User: The target is the protein TusB: MTAIQTLHILNKSPDHPRATRCLEMVAEEDCLLLIGGGVLLLATDNLPGISRVFALTQDLDARGLANLAGNVSAVDYAEMVSLSVQAQRVISW
The starting nanobody, numbered sequentially along its chain, is: QVQLQESGGGLVQPGGSLRLSCAASGFTDDDSFMGWVRQAPGEGREWVSAIRLGDGGTYYADSVKGRFTIARDNVKNTLYLLMDSLKSDDTAVYYCARLPLIVFGDGPVELYWGQGTQVTVSS

A model of the two together, with the target as the first chain:
Amino acid sequence: MTAIQTLHILNKSPDHPRATRCLEMVAEEDCLLLIGGGVLLLATDNLPGISRVFALTQDLDARGLANLAGNVSAVDYAEMVSLSVQAQRVISW
Amino acid sequence: QVQLQESGGGLVQPGGSLRLSCAASGFTDDDSFMGWVRQAPGEGREWVSAIRLGDGGTYYADSVKGRFTIARDNVKNTLYLLMDSLKSDDTAVYYCARLPLIVFGDGPVELYWGQGTQVTVSS
Repeated sequence: MTAIQTLHILNKSPDHPRATRCLEMVAEEDCLLLIGGGVLLLATDNLPGISRVFALTQDLDARGLANLAGNVSAVDYAEMVSLSVQAQRVISW
Repeated sequence: QVQLQESGGGLVQPGGSLRLSCAASGFTDDDSFMGWVRQAPGEGREWVSAIRLGDGGTYYADSVKGRFTIARDNVKNTLYLLMDSLKSDDTAVYYCARLPLIVFGDGPVELYWGQGTQVTVSS
């Protein structure tokens, strides 16, 4: 398993300024976790250059986003907590 | 300022019980996870249990399911972990943690950890 330097948790829609700032800050060793309205990023332009993306299953289900690109994994709340423990740093946007 | 202070650890015999407490202050939002993470000597961190503050949903690792209970006192803003049927494998430093799900205000918020409390299960 590749280590996670920073887990970025984003619940803002694609056109929110903080979503833009978050995406600029994701480094190669980081992961992005989309929750709430943040999962809508998966329905727009592809996430630029981010190799590991996670999305909360219940937020995907609520919005009908069942088919995920190869770099995107669905996680439940227990898996989200596990990711947070694995990461060296966790930032919620 | 977010502050988390754990207490309630100690030495117990196998089969014994303990209650851990986490006093929390500085929080103003309703939708986060709070939970317990443990770390045994020479091992990585392992999540134990979590509660979602917004809806009260509880989650447990398989290794503790049925033995541990997480609970929160909203009036005291205190998180508890009730540990029954303790085994030697439960020996670890137990940390309280808080993970905000919704960030209000101007900037991002980092996950915060307490200082930890030692639980030792030994015959």

Advisor: All structures and outcomes here are computed predictions, not laboratory measurements.

User: Is the nanobody's L101Y variant predicted to bind less well than the starting parent?

Advisor: No, comparable binding is predicted, so Leu101 stays. In CDR3, it packs against target Ile35 and Met80 while its backbone hydrogen-bonds to Asn11. Tyrosine keeps Met80 but trades the others for target Ile9 and a hydrogen bond to Ser84. Nearby packing shifts too, and the gains and losses seem to cancel.

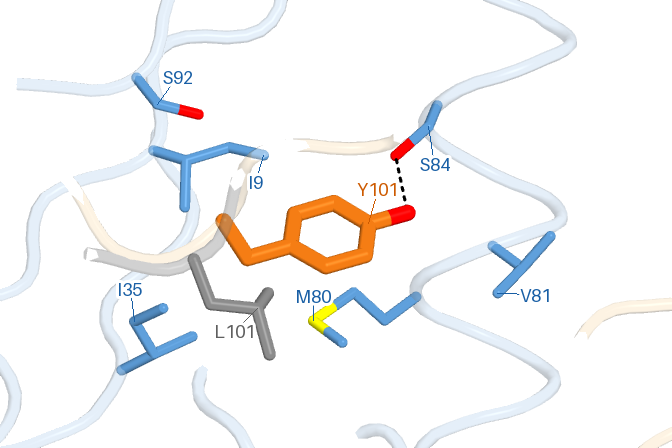
L101Y near target Ile9, Ile35, Met80 and Ser84, with the old side chain gray, the new one orange and target residues blue. The close-ups each come from a single predicted structure, whose polar contacts are dashed; the text follows the consensus of the predictions, so the two can differ.

User: State whether L111D is favourable or unfavourable for binding.

Advisor: Unfavourable, by prediction. Leu111 in CDR3 rests against target Val90, and their backbones share a hydrogen bond. The aspartate variant cannot be placed reliably, perhaps because a charge suits this hydrophobic spot poorly.

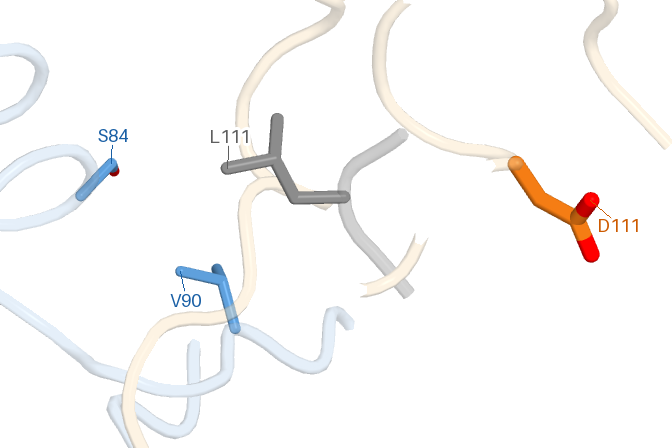
L111D laid onto the parent's pose, beside target Ser84 and Val90.

User: What is the expected affinity change for V109G?

Advisor: A decrease is expected. Val109 in CDR3 pairs its backbone with Ser92 on a target strand, whereas the variant has no dependable binding mode. Glycine could make the same bond, but its flexibility may loosen the loop.

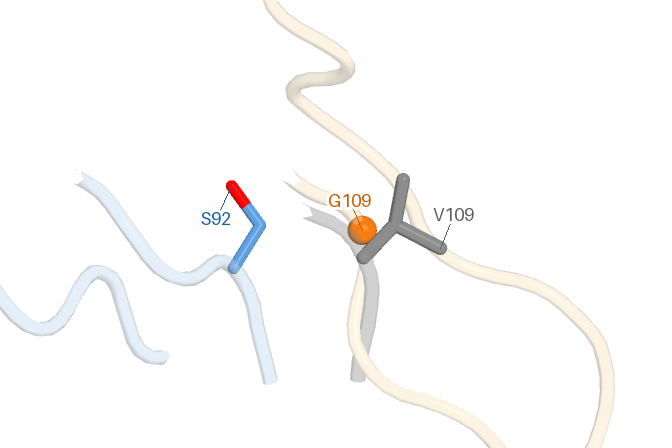
V109G beside target Ser92.

User: So if I introduce I102Y, does predicted binding go down?

Advisor: No, predicted binding holds steady, and the parent is unchanged. Ile102 in CDR3 only grazes Asn11 in a target loop. Tyrosine lies more fully against it, but extra bulk beside this polar residue apparently adds little.

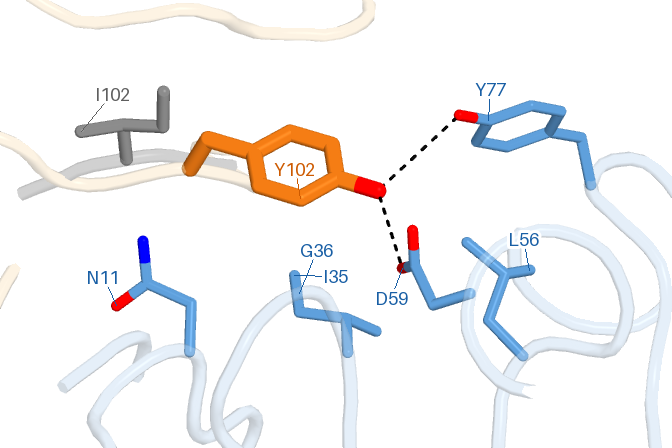
I102Y with target Asn11, Ile35 and Tyr77 among the surrounding residues.

User: Would the nanobody be expected to bind better or worse after F33M?

Advisor: Better, by prediction, and this variant becomes the parent. Phe33 in CDR1 meets Tyr77, Met80 and Val81 on a target helix. Methionine keeps only the first two, so the gain may reflect a flexible hydrophobic chain fitting more comfortably than a rigid ring.

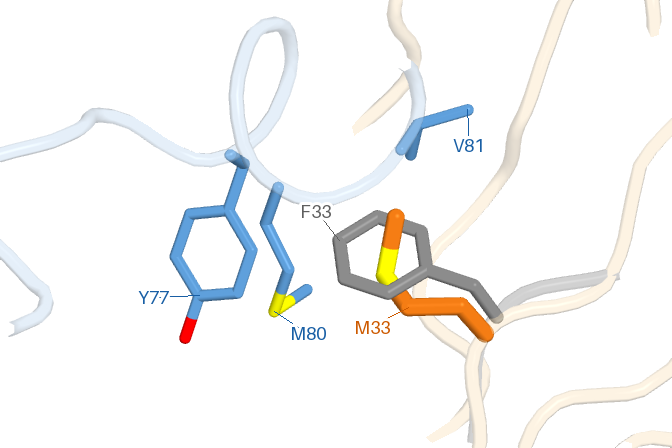
F33M against target Tyr77, Met80 and Val81.

User: Is M33I expected to bind less well than this new parent?

Advisor: Yes, weaker binding is expected. Isoleucine keeps target Met80 and picks up Val81 but loses Tyr77. Its shorter, branched chain may lack the reach of methionine, which stays.

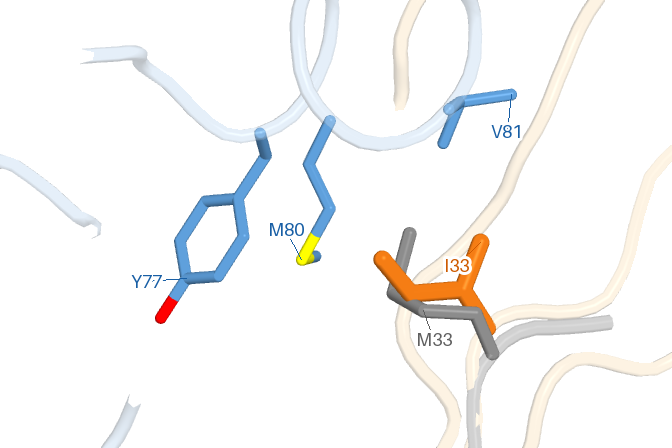
M33I against target Tyr77, Met80 and Val81.

User: Is I102D favourable or unfavourable for binding?

Advisor: It is predicted to be favourable, and joins F33M in the parent. Ile102 by now packs against target Asn11, and aspartate replaces that contact with a hydrogen bond. Since tyrosine makes no appreciable difference, a well-placed polar partner for the amide seems to matter more than size.

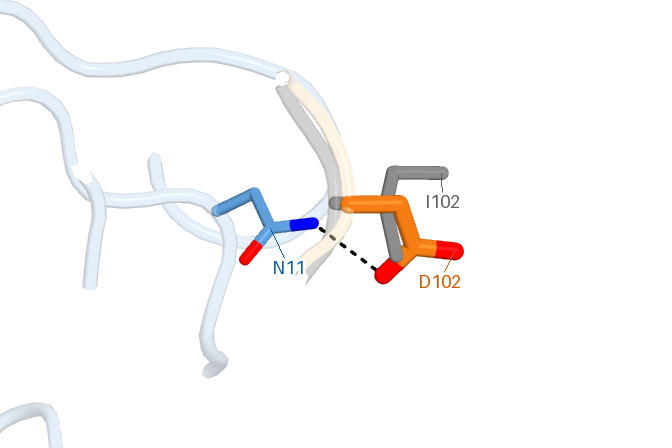
I102D beside target Asn11.

User: What affinity change is expected for E110L?

Advisor: A large predicted decrease. Glu110 in CDR3 lies against target Arg89, with which it also forms a salt bridge in the starting design. The variant's placement is uncertain, but removing a negative charge beside arginine is a plausible cause.

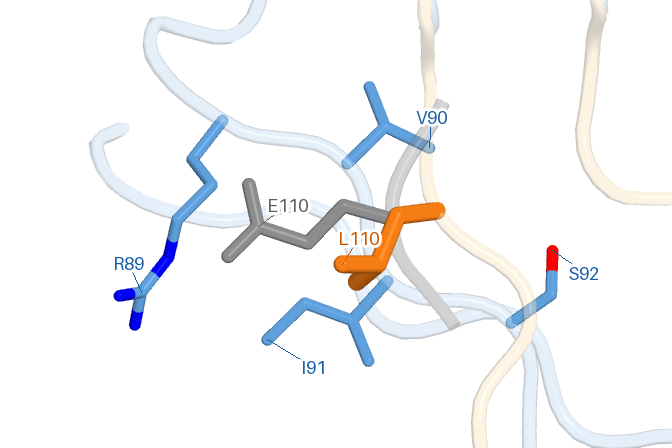
E110L laid onto the parent's pose, along target Arg89 to Ser92.

User: If I introduce P108I, does modelled binding go down?

Advisor: Yes, predicted binding drops sharply. Pro108 in CDR3 sits against target Ile91 and Trp93, and no trustworthy pose emerges with isoleucine. Being hydrophobic is apparently not enough; proline's ring may both fit against tryptophan and fix the loop's shape.

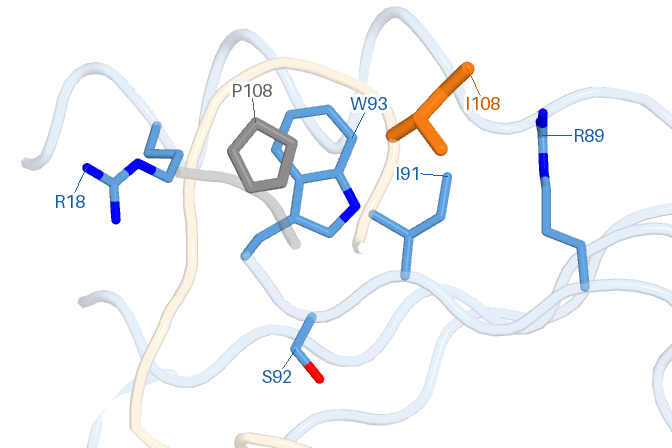
P108I laid onto the parent's pose, near target Arg18, Ile91 and Trp93.

User: Would predicted binding be better or worse after P108L?

Advisor: Far worse, according to the prediction. Leucine branches farther from the backbone than isoleucine, yet this variant cannot be reliably positioned either. That points to the loss of proline itself beside target Ile91 and Trp93.

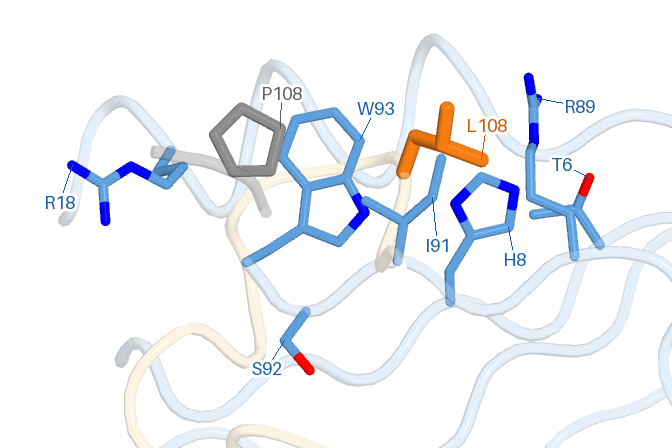
P108L laid onto the parent's pose, near target His8, Ile91 and Trp93.

User: Is L111M predicted to bind less well than the parent?

Advisor: No, better binding is predicted, and the edit is carried forward with F33M and I102D. Methionine preserves leucine's packing and backbone hydrogen bond with target Val90 and also reaches Ser84. Its longer, unbranched chain probably helps by spanning the target's strand and helix.

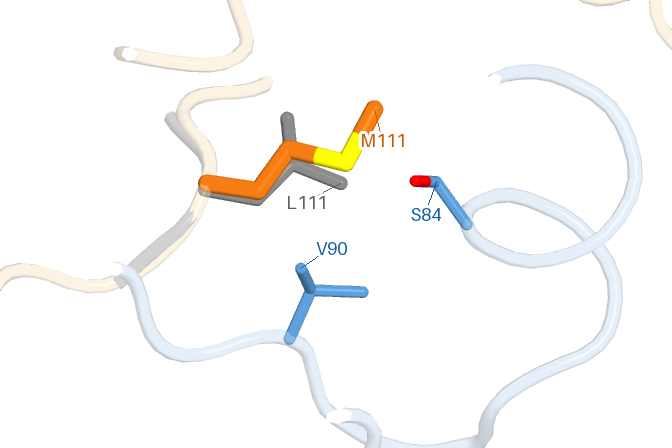
L111M with target Ser84 and Val90.

User: State whether Y59N is favourable or unfavourable.

Advisor: Strongly unfavourable for predicted binding. Tyr59 in CDR2 leans on target Tyr77 and Ala78, as does asparagine. Elsewhere, binder Met111 loses target Ser84, while binder Met33 and Leu99 gain target Val81 and Val90, respectively. Losing the broad aromatic surface may matter, but the contacts do not explain so large a drop.

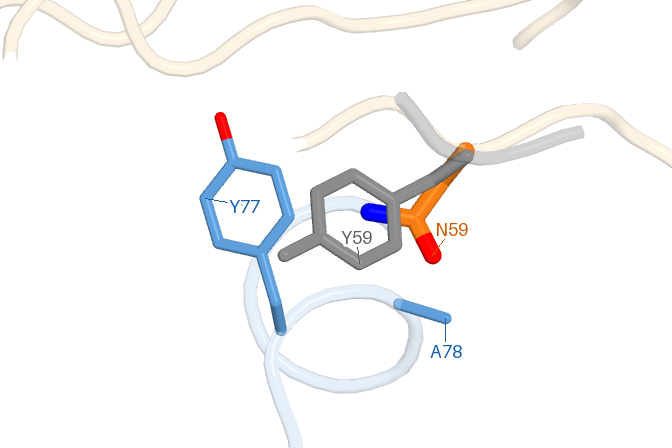
Y59N beside target Tyr77 and Ala78.

User: What is the expected affinity change for V109G on the current parent?

Advisor: A large decrease is expected. Glycine retains the backbone bond to target Ser92, but binder Val103 loses its backbone hydrogen bond to target Arg18, and binder Glu110 stops packing against target Arg89. Binder Met33 gains target Val81. The losses on either side suggest that valine braces CDR3.

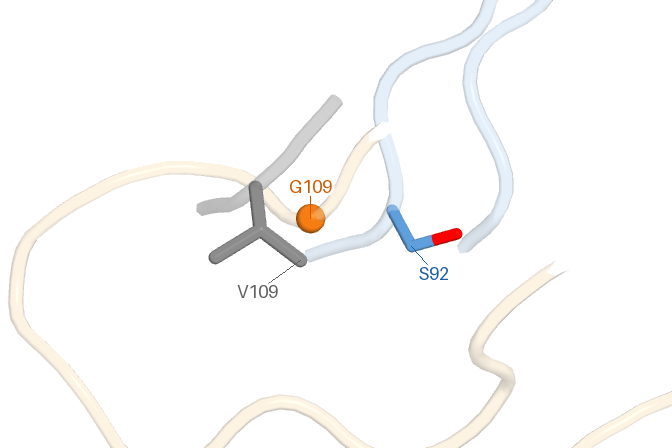
V109G beside target Ser92.

User: So if I introduce M111Y, does predicted binding go down?

Advisor: Yes, modelled binding falls steeply. Tyrosine keeps both interactions with target Val90 but exchanges methionine's packing against Ser84 for a hydrogen bond to that residue's backbone. The ring may be too bulky or rigid for a site that accommodates leucine and methionine.

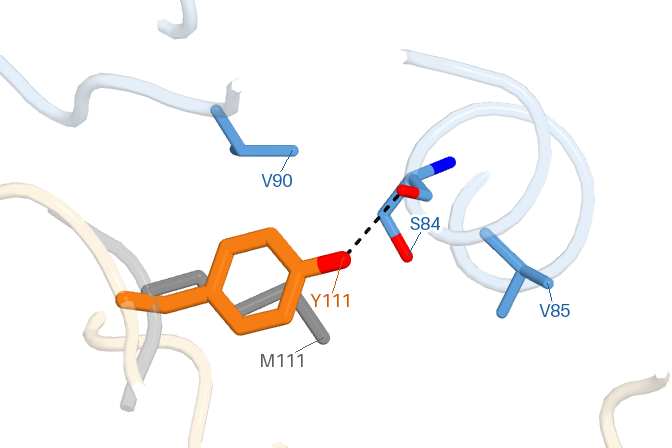
M111Y with target Ser84, Val85 and Val90.

User: Would the nanobody be expected to bind better or worse after R52V?

Advisor: Worse, by prediction. Arg52 in CDR2 both lies against target Tyr77 and hydrogen-bonds to it. Valine keeps only the packing, and a new contact between binder Met33 and target Val81 apparently cannot make up for the missing bond.

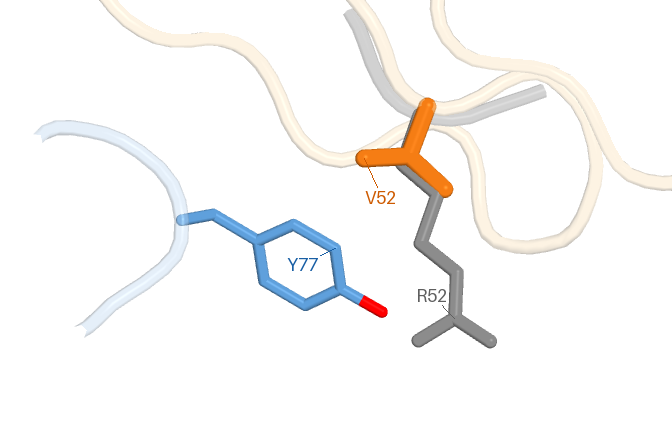
R52V beside target Tyr77.

User: Is L101I expected to bind less well than the parent?

Advisor: Yes, weaker binding is predicted. Isoleucine reproduces leucine's contacts with target Asn11, Ile35 and Met80, although binder framework Trp47 loses target Val85. The local contacts offer no explanation. As tyrosine is tolerated in the starting design, branching next to the backbone may be the difficulty.

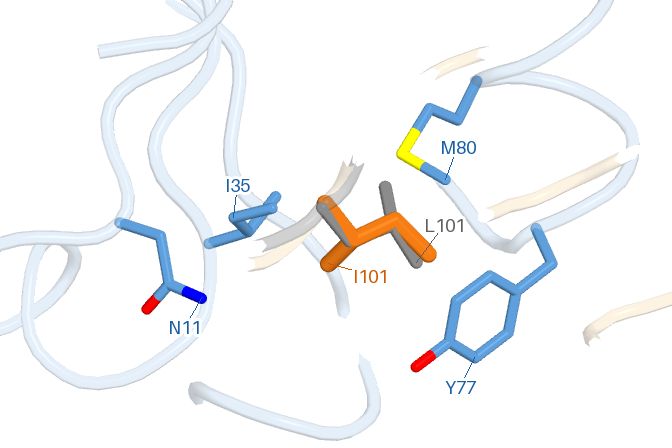
L101I among target Asn11, Ile35, Tyr77 and Met80.

User: Is Y59D favourable or unfavourable for binding?

Advisor: Unfavourable in the prediction, so Tyr59 stays. Aspartate keeps target Ala78 but loses Tyr77, while binder Met33 gains target Val81. Together with Y59N, this suggests that a small polar side chain cannot stand in for the ring.

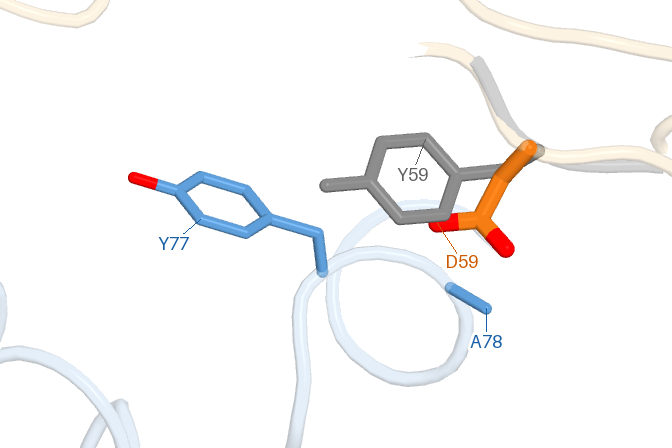
Y59D beside target Tyr77 and Ala78.

User: Which design comes out best overall?

Advisor: The variant combining F33M, I102D and L111M, which has a confidently modelled interface and is predicted to bind far better than the start.

Its sequence is: QVQLQESGGGLVQPGGSLRLSCAASGFTDDDSMMGWVRQAPGEGREWVSAIRLGDGGTYYADSVKGRFTIARDNVKNTLYLLMDSLKSDDTAVYYCARLPLDVFGDGPVEMYWGQGTQVTVSS

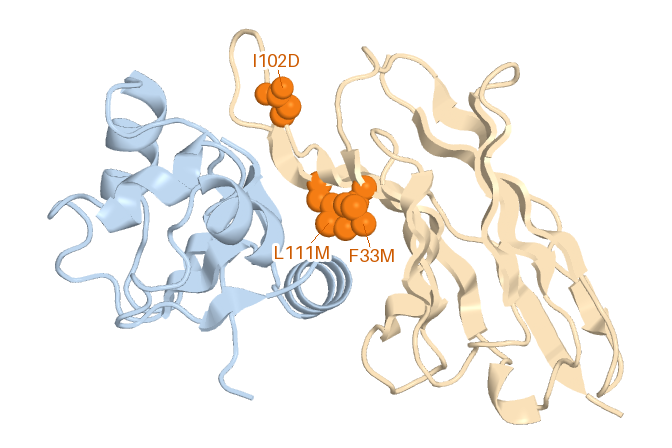
The final complex, with TusB pale blue, the nanobody pale orange and the side chains changed by F33M, I102D and L111M as orange spheres.

User: What does TusB want from a binder?

Advisor: Along the target stretch from Arg89 to Trp93, the predictions favour a firmly shaped CDR3. Binder Pro108 sits against target Ile91 and Trp93, binder Val109 and Met111 pair backbones with target Ser92 and Val90, and binder Glu110 forms a salt bridge with target Arg89.

On the target helix from Tyr77 to Val85, they favour flexible, hydrophobic methionines at binder positions 33 and 111, with aromatic Tyr59 and hydrogen-bonding Arg52 meeting target Tyr77. Binder Val37, Arg45, Trp47 and Ala50 also touch this helix, though no variant tests them. Near target Asn11, they favour a small hydrogen-bond acceptor, aspartate, at binder position 102, and leucine over isoleucine at 101.

The binder edits they disfavour are glycine at 109, branched replacements for Pro108, leucine in place of charged Glu110, aspartate or tyrosine at 111, small polar residues at 59, and short branched chains at 33 or 52.